# Refining a nanobody against a DUF2185 protein

A surface that mixes exposed hydrophobic side chains with charges of both signs poses a chemical problem. A binder has to cover the greasy parts closely, yet compensate any polar group that it takes away from water. A DUF2185 domain-containing protein from Pseudomonadota offers such a site, with largely nonpolar strands bordered by charged helices and loops.

Target sequence: MLWKFEDPQNVAVFVNRRAIQDGGWIARVVHDDDDGAWQFHAHGSEEVDEKDIMILSLRNIVKKDSTIMQLADLPYGWHAWRETKSSPWKRGKRV

The starting binder is a 119-residue nanobody (VHH): EVQLVESGGGLVQPGGSLRLSCAASGRTSILNGMGWFRQAPGQEREFVALIQLDIDFTDYSDSAKGRFTISRDNAKNTVYLQMNSLKPEDTGVYFCAAQDANNYKKLYWGQGTQVTVSS

Predicted complex (target, then binder):
Amino acid sequence: MLWKFEDPQNVAVFVNRRAIQDGGWIARVVHDDDDGAWQFHAHGSEEVDEKDIMILSLRNIVKKDSTIMQLADLPYGWHAWRETKSSPWKRGKRV
Amino acid sequence: EVQLVESGGGLVQPGGSLRLSCAASGRTSILNGMGWFRQAPGQEREFVALIQLDIDFTDYSDSAKGRFTISRDNAKNTVYLQMNSLKPEDTGVYFCAAQDANNYKKLYWGQGTQVTVSS
């Protein structure tokens, strides 16, 4: 697989465990403006319980959902979202 | 405060095995996940394995899958990494990390234990 992120494949990222557990999928991606961290969130979450947030490698996230590679150029301070697992990613700047 | 102490590193030949331990002490009730990272000289720390402490969930890097097994003993506040079929590219310093349940970006780190795989 051609790696498109500027981040190394083994960089630690933050993942809501509900997005990768049984029946879950990644609905939102955040590229933090302050420290450049990546966050991956499940569909339907009104409020994130911090206990649900795990650390995984960015490569593990891409293996679980290869569409994440489409977001490799998402700038600092931007986020991406989609309505269903099969929908195209939309993106915008966070305010 | 939380302290993490790794042990079990060493020198081993290719194809060999090692078992790393990470004992957590202090305010361990605030931890919800523990895992292992490793670092070779001149490289950034890379994720190896994760185990959650409050649910039955584990995950592994591609390089670890099938060869390494993470496990825990909650009564001892200890996690283990069983490393089988070791290769020279597994050489590095292995760090235990623990995640704060109330501030997910807060990580506690151990001092690291050296693993060297060479003939």

Every structure here is a prediction, and the binding outcomes are computed from those structures rather than measured. Numbering runs sequentially along each chain and follows no antibody scheme. Each candidate carries one binder mutation and is compared with the incumbent, the best design so far.

## 1. D54T

With D54T in place, predicted binding stays level. The binder's D54, in CDR2, forms a salt bridge with R17 on a target helix, whereas the neutral threonine only grazes that arginine. The ion pair seems to contribute little, perhaps because water competes for both charges. The starting design remains the incumbent.

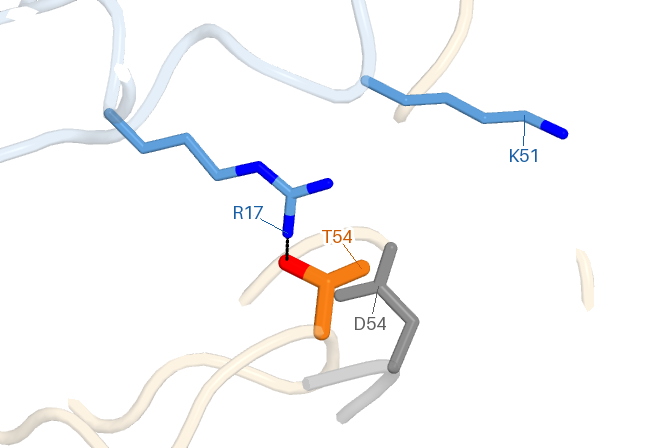
D54T near target R17 and K51, with the old side chain gray, the new one orange and target residues blue. Dashes in these pictures mark polar contacts in a single prediction; a bond that most other predictions lack is treated as absent in the text.

## 2. F57Y

F57Y leaves modelled binding to the target about unchanged. This CDR2 phenylalanine rests against target I20 and M54. Tyrosine keeps those contacts and also reaches target L56, but its hydroxyl makes no hydrogen bond across the interface. Either ring appears to suit this hydrophobic patch, and F57 stays.

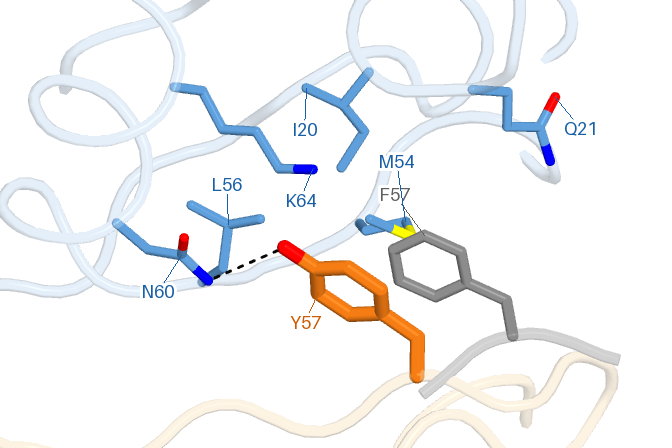
F57Y among target I20, Q21, M54, L56, N60 and K64.

## 3. Y104M

Within the binder, the Y104M change decreases predicted affinity. Y104, in CDR3, lies against target F14, E50 and I53, and hydrogen-bonds to target Q39 and, through its own backbone, to E50. With methionine, no reliable pose emerges, so the new contacts are unknown. A flexible chain may be a poor substitute for a rigid ring. The mutation is dropped.

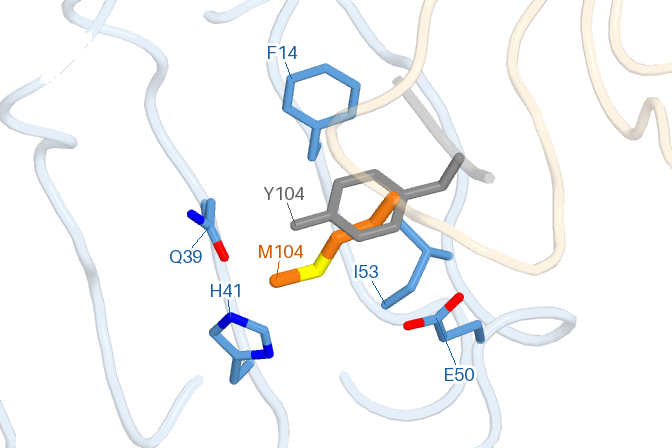
Y104M with target F14, Q39, H41, E50 and I53.

## 4. Y104L

The binder with Y104L is a weaker predicted hit than the incumbent. Again the placement is too uncertain to read contacts from. Leucine is hydrophobic but shorter than tyrosine and lacks its flat face, so the site beside target F14 and I53 probably needs more than greasiness. Y104 is retained.

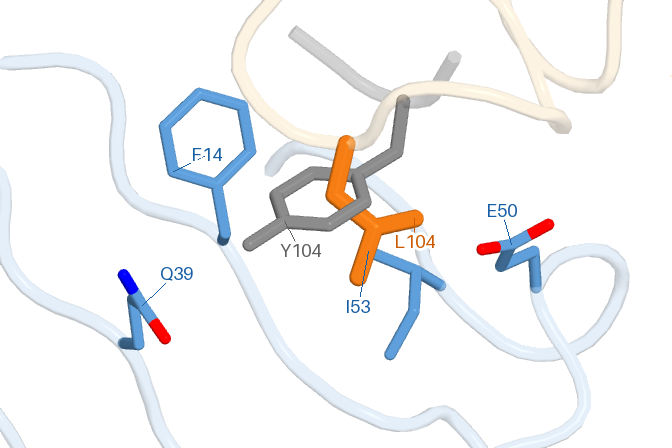
Y104L with target F14, Q39, E50 and I53.

## 5. Y104F

The Y104F variant is predicted to associate with the target more readily than the incumbent. Phenylalanine preserves the contacts with target F14, E50 and I53, along with the backbone hydrogen bond to E50. It now leans against target Q39 instead of hydrogen-bonding to it.

Together with methionine and leucine, this suggests that the aromatic ring is what matters. The hydroxyl's bond may not repay the cost of shedding its water. Y104F becomes the incumbent.

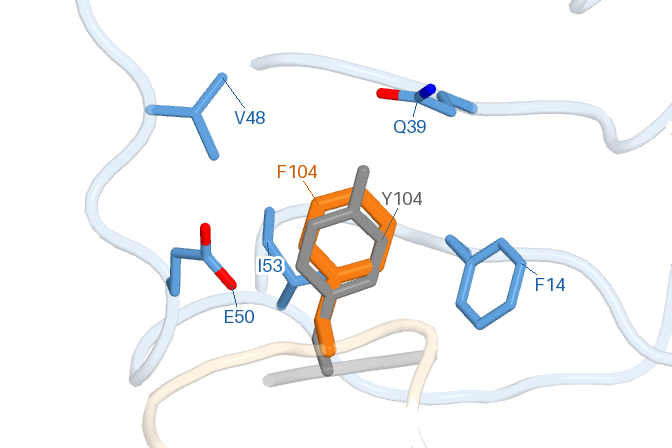
Y104F surrounded by target F14, Q39, V48, E50 and I53.

## 6. N102F

N102F is expected to leave binding much as it is. Asparagine at this CDR3 position only brushes target E50, and phenylalanine does no more. A large hydrophobic group has little to offer without a surface to cover, so the incumbent stands.

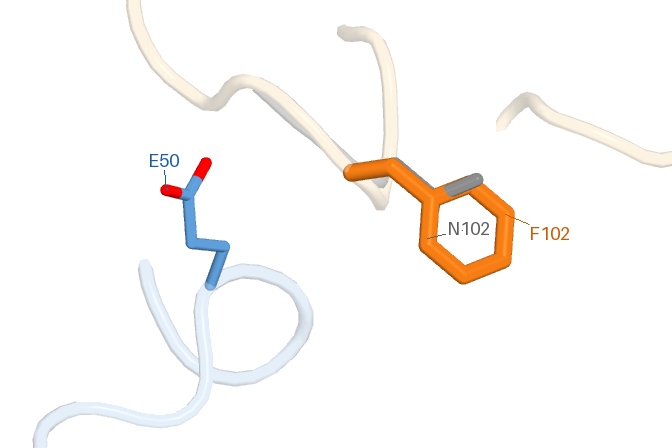
N102F beside target E50.

## 7. I55W

With I55W in place, computed binding holds steady. The binder's I55, in CDR2, touches target R17, and tryptophan extends the contact to target Q21 and M54. Elsewhere, binder E46 gains a hydrogen bond to target N10, binder D62 gains a salt bridge with target K63, and binder S61 leaves N10. More contacts do not guarantee a better prediction, and isoleucine stays.

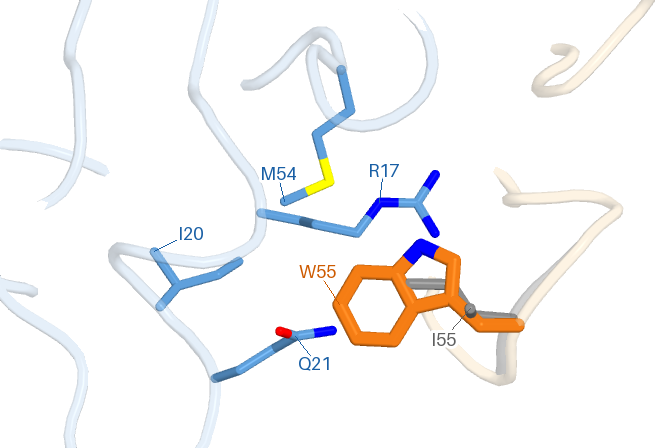
Binder I55W near target R17, I20, Q21 and M54.

## 8. Q52R

Q52R weakens predicted binding to the target. The CDR2 glutamine sits against target M54. Arginine gives up that contact and hydrogen-bonds to the backbone of target K51, but brings its positive charge close to target R17.

The binder also loses D54's salt bridge with R17 and F57's contact with target I20, although its E46 engages target N10. Repulsion that unsettles the loop is a plausible cause. Q52 is kept.

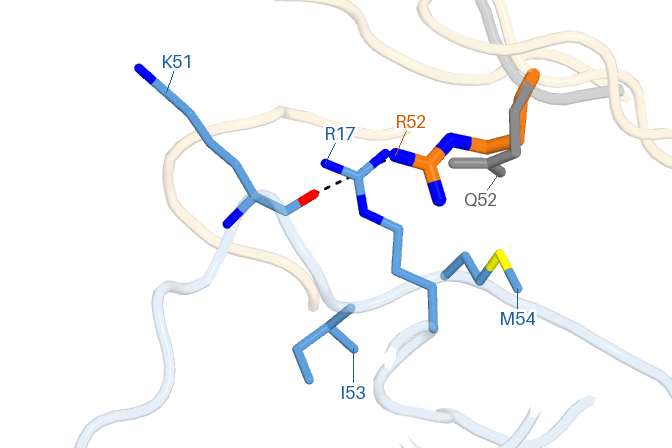
Q52R with target R17, K51, I53 and M54.

## 9. F57G

The F57G change lowers the binder's modelled affinity. In the incumbent, F57 covers target I20, M54 and L56, while glycine holds no lasting contact. The backbone hydrogen bond between binder A101 and target K51 also disappears, and at target N10 a bond from binder E46 replaces the contact from binder S61.

Since tyrosine is tolerated here, the likely loss is the ring's cover of the patch, perhaps compounded by a looser loop. F57 remains.

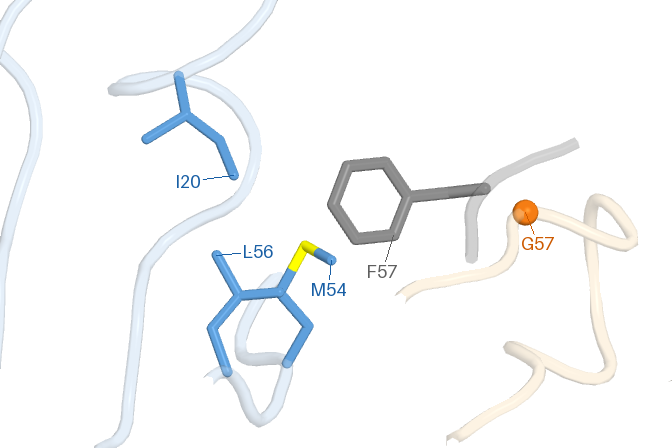
F57G opposite target I20, M54 and L56.

## 10. L107H

The L107H binder is a far weaker predicted hit than the incumbent. L107, in CDR3, meets I55 on a target strand, a pairing of purely nonpolar side chains. With histidine, the complex cannot be modelled with confidence. A polar ring probably fits this spot badly, though no dependable structure confirms that. Leucine stays.

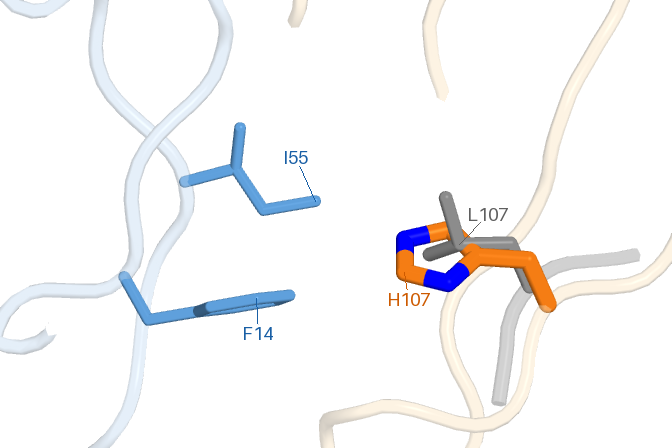
L107H with target F14 and I55.

## 11. K105R

The K105R variant is predicted to associate less readily than the incumbent. This CDR3 lysine lies along target F14 and forms salt bridges with target D32, D34 and D35. Arginine keeps all of these except D34. Meanwhile, binder E46 takes over from binder S61 at target N10.

The charge is the same, so shape may be responsible: lysine's compact tip could fit the acidic cluster better than a broad guanidinium group. K105 is retained.

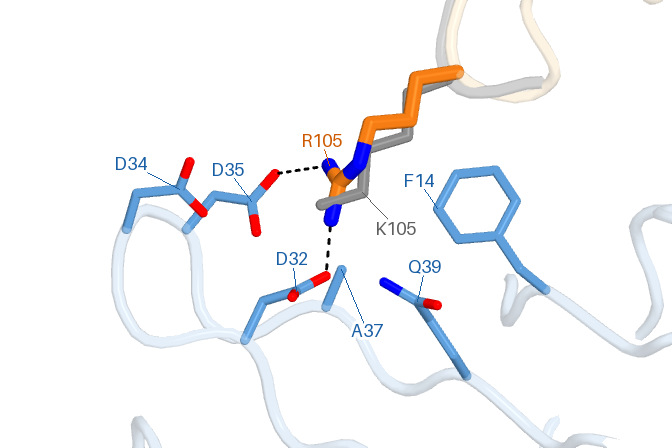
K105R with target F14, D32, D34, D35, A37 and Q39.

## 12. G33S

G33S is expected to improve binding. Neither glycine nor serine at this CDR1 position makes steady contact with the target, and the only difference noted is that binder S61 leaves target N10. The contacts do not explain the gain. Serine might restrict the backbone or support neighbouring loops, but that is conjecture. The incumbent is now G33S/Y104F.

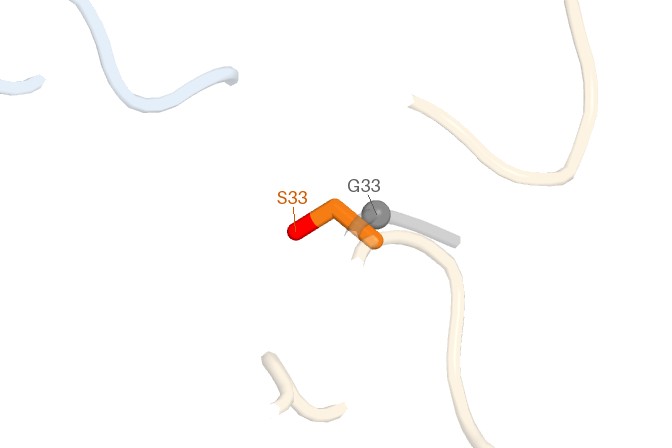
G33S, with no target residue close enough to be drawn.

## 13. N103H

With N103H in place, predicted binding falls. In the incumbent, this CDR3 asparagine makes only glancing contact with target E50, as does histidine. The interface offers no clear explanation, although the bulkier ring could disturb the loop next to binder F104. N103 stays.

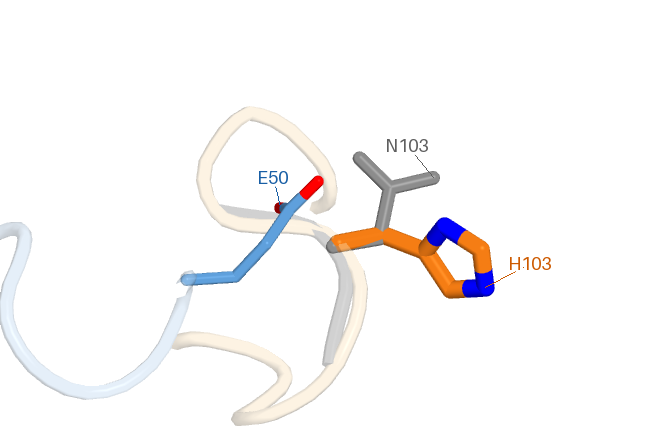
N103H beside target E50.

## 14. D59W

D59W greatly weakens modelled binding. The CDR2 aspartate touches target L56 and hydrogen-bonds to target N60. Tryptophan keeps L56 and reaches target I20, but loses the hydrogen bond.

Other contacts shift as well. Binder L50 moves from target I55 to M54, and binder N32 and F37 gain contacts with target K51 and I55 respectively. Binder D54 loses its salt bridge with target R17, and binder D62 no longer rests against target R59. The large indole seems to force a poorer overall fit, and it is rejected.

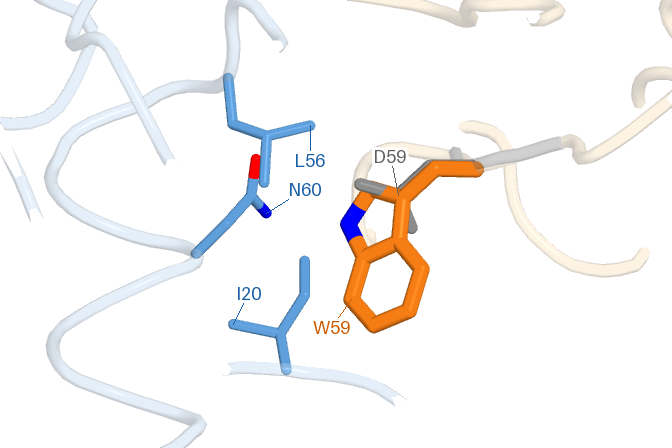
D59W with target I20, L56 and N60, the old binder laid onto the new pose.

## 15. L50F

Within the binder, L50F greatly increases predicted affinity. Both leucine and phenylalanine at this CDR2 position contact target I55. Binder D59 also settles against target N60, and binder S61 returns to target N10. The main partner is unchanged, so the broader ring probably fills the space over I55 more snugly. G33S/L50F/Y104F becomes the incumbent.

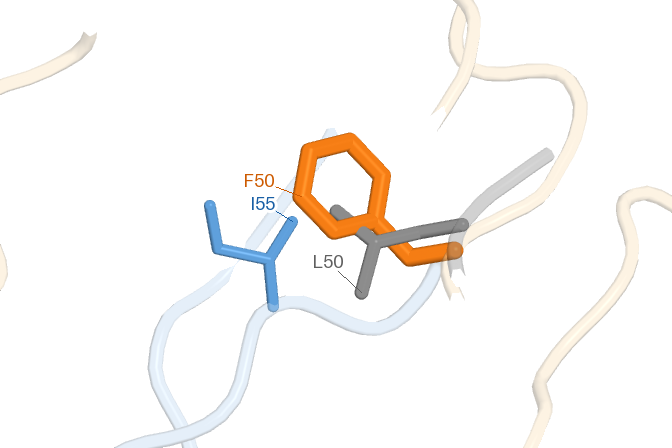
L50F against target I55.

## 16. F50Y

The binder with F50Y is a far weaker predicted hit than the incumbent. Tyrosine still meets target I55, so the contacts alone do not account for the drop. Its added hydroxyl may be crowded or buried without a partner. The same substitution is tolerated at binder position 57, which shows how much the surroundings matter. F50 is kept.

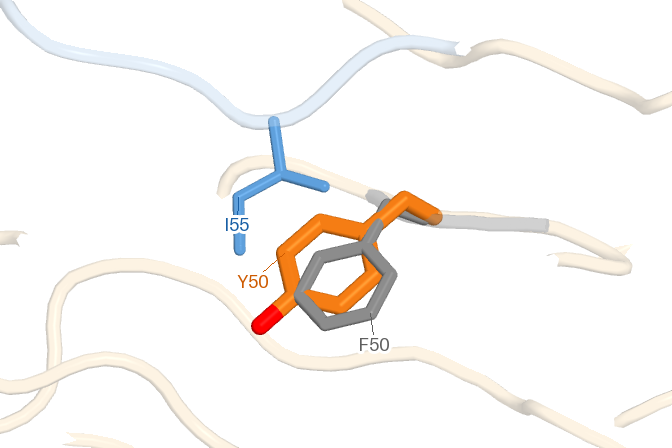
F50Y against target I55.

## 17. N102R

The N102R variant is predicted to associate about as readily as the incumbent. Arginine could in principle pair with target E50, but like asparagine it merely skims that residue and forms no salt bridge. As with phenylalanine, this CDR3 position seems indifferent to the change, and N102 stays.

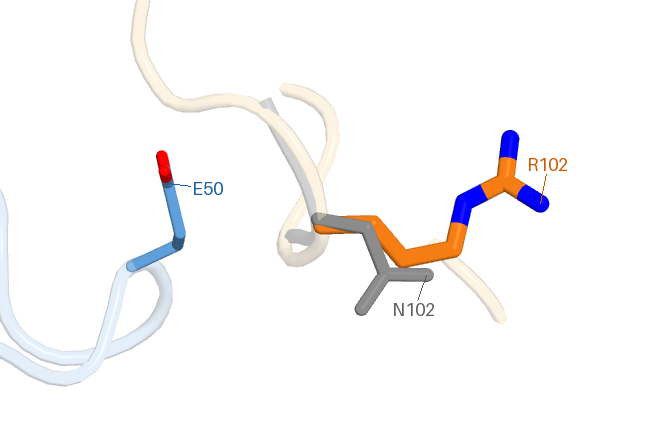
N102R beside target E50.

## 18. N103D

N103D is expected to leave binding roughly as is. Aspartate replaces a marginal contact with a negative charge close to target E50, at no evident cost. Water may screen the repulsion, and aspartate, unlike histidine, preserves asparagine's size and shape. The incumbent is unchanged.

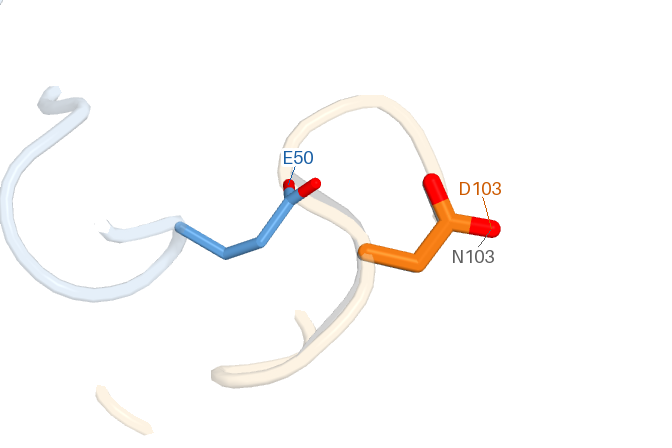
N103D beside target E50.

## What this target wants

The best design overall is G33S/L50F/Y104F, with a confidently modelled interface and far better predicted binding than the starting nanobody.

Final sequence: EVQLVESGGGLVQPGGSLRLSCAASGRTSILNSMGWFRQAPGQEREFVAFIQLDIDFTDYSDSAKGRFTISRDNAKNTVYLQMNSLKPEDTGVYFCAAQDANNFKKLYWGQGTQVTVSS

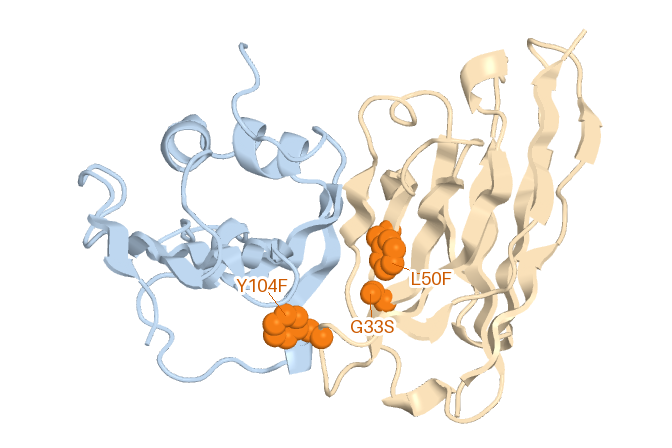
The whole final complex, with the target pale blue, the binder pale orange and side chains that differ from the start as orange spheres.

The predictions favor close nonpolar cover of the target's strands. Target I55 is best served by phenylalanine at binder position 50 and leucine at 107, while binder F47 and Q99 also touch it but are untested. The site around target F14 and I53 prefers an aromatic ring at binder position 104, with phenylalanine ahead of tyrosine. The patch of target I20, M54 and L56 accepts either ring at binder position 57.

Around this core, the models favor lysine at binder position 105 for the target's aspartate cluster, aspartate at 59 for target N60, and glutamine at 52 near target R17 and M54. Binder D62 pairs with target R59 and K63, though its importance is untested. Serine at binder position 33 helps without steady contact, while positions 54, 55 and 102 tolerate the replacements tried.

The predictions argue against adding polar groups over target I55 or a positive charge beside target R17. In the binder, they also disfavor removing the rings at 57 and 104, adding bulk at 59 or 103, and treating arginine as equivalent to lysine at 105.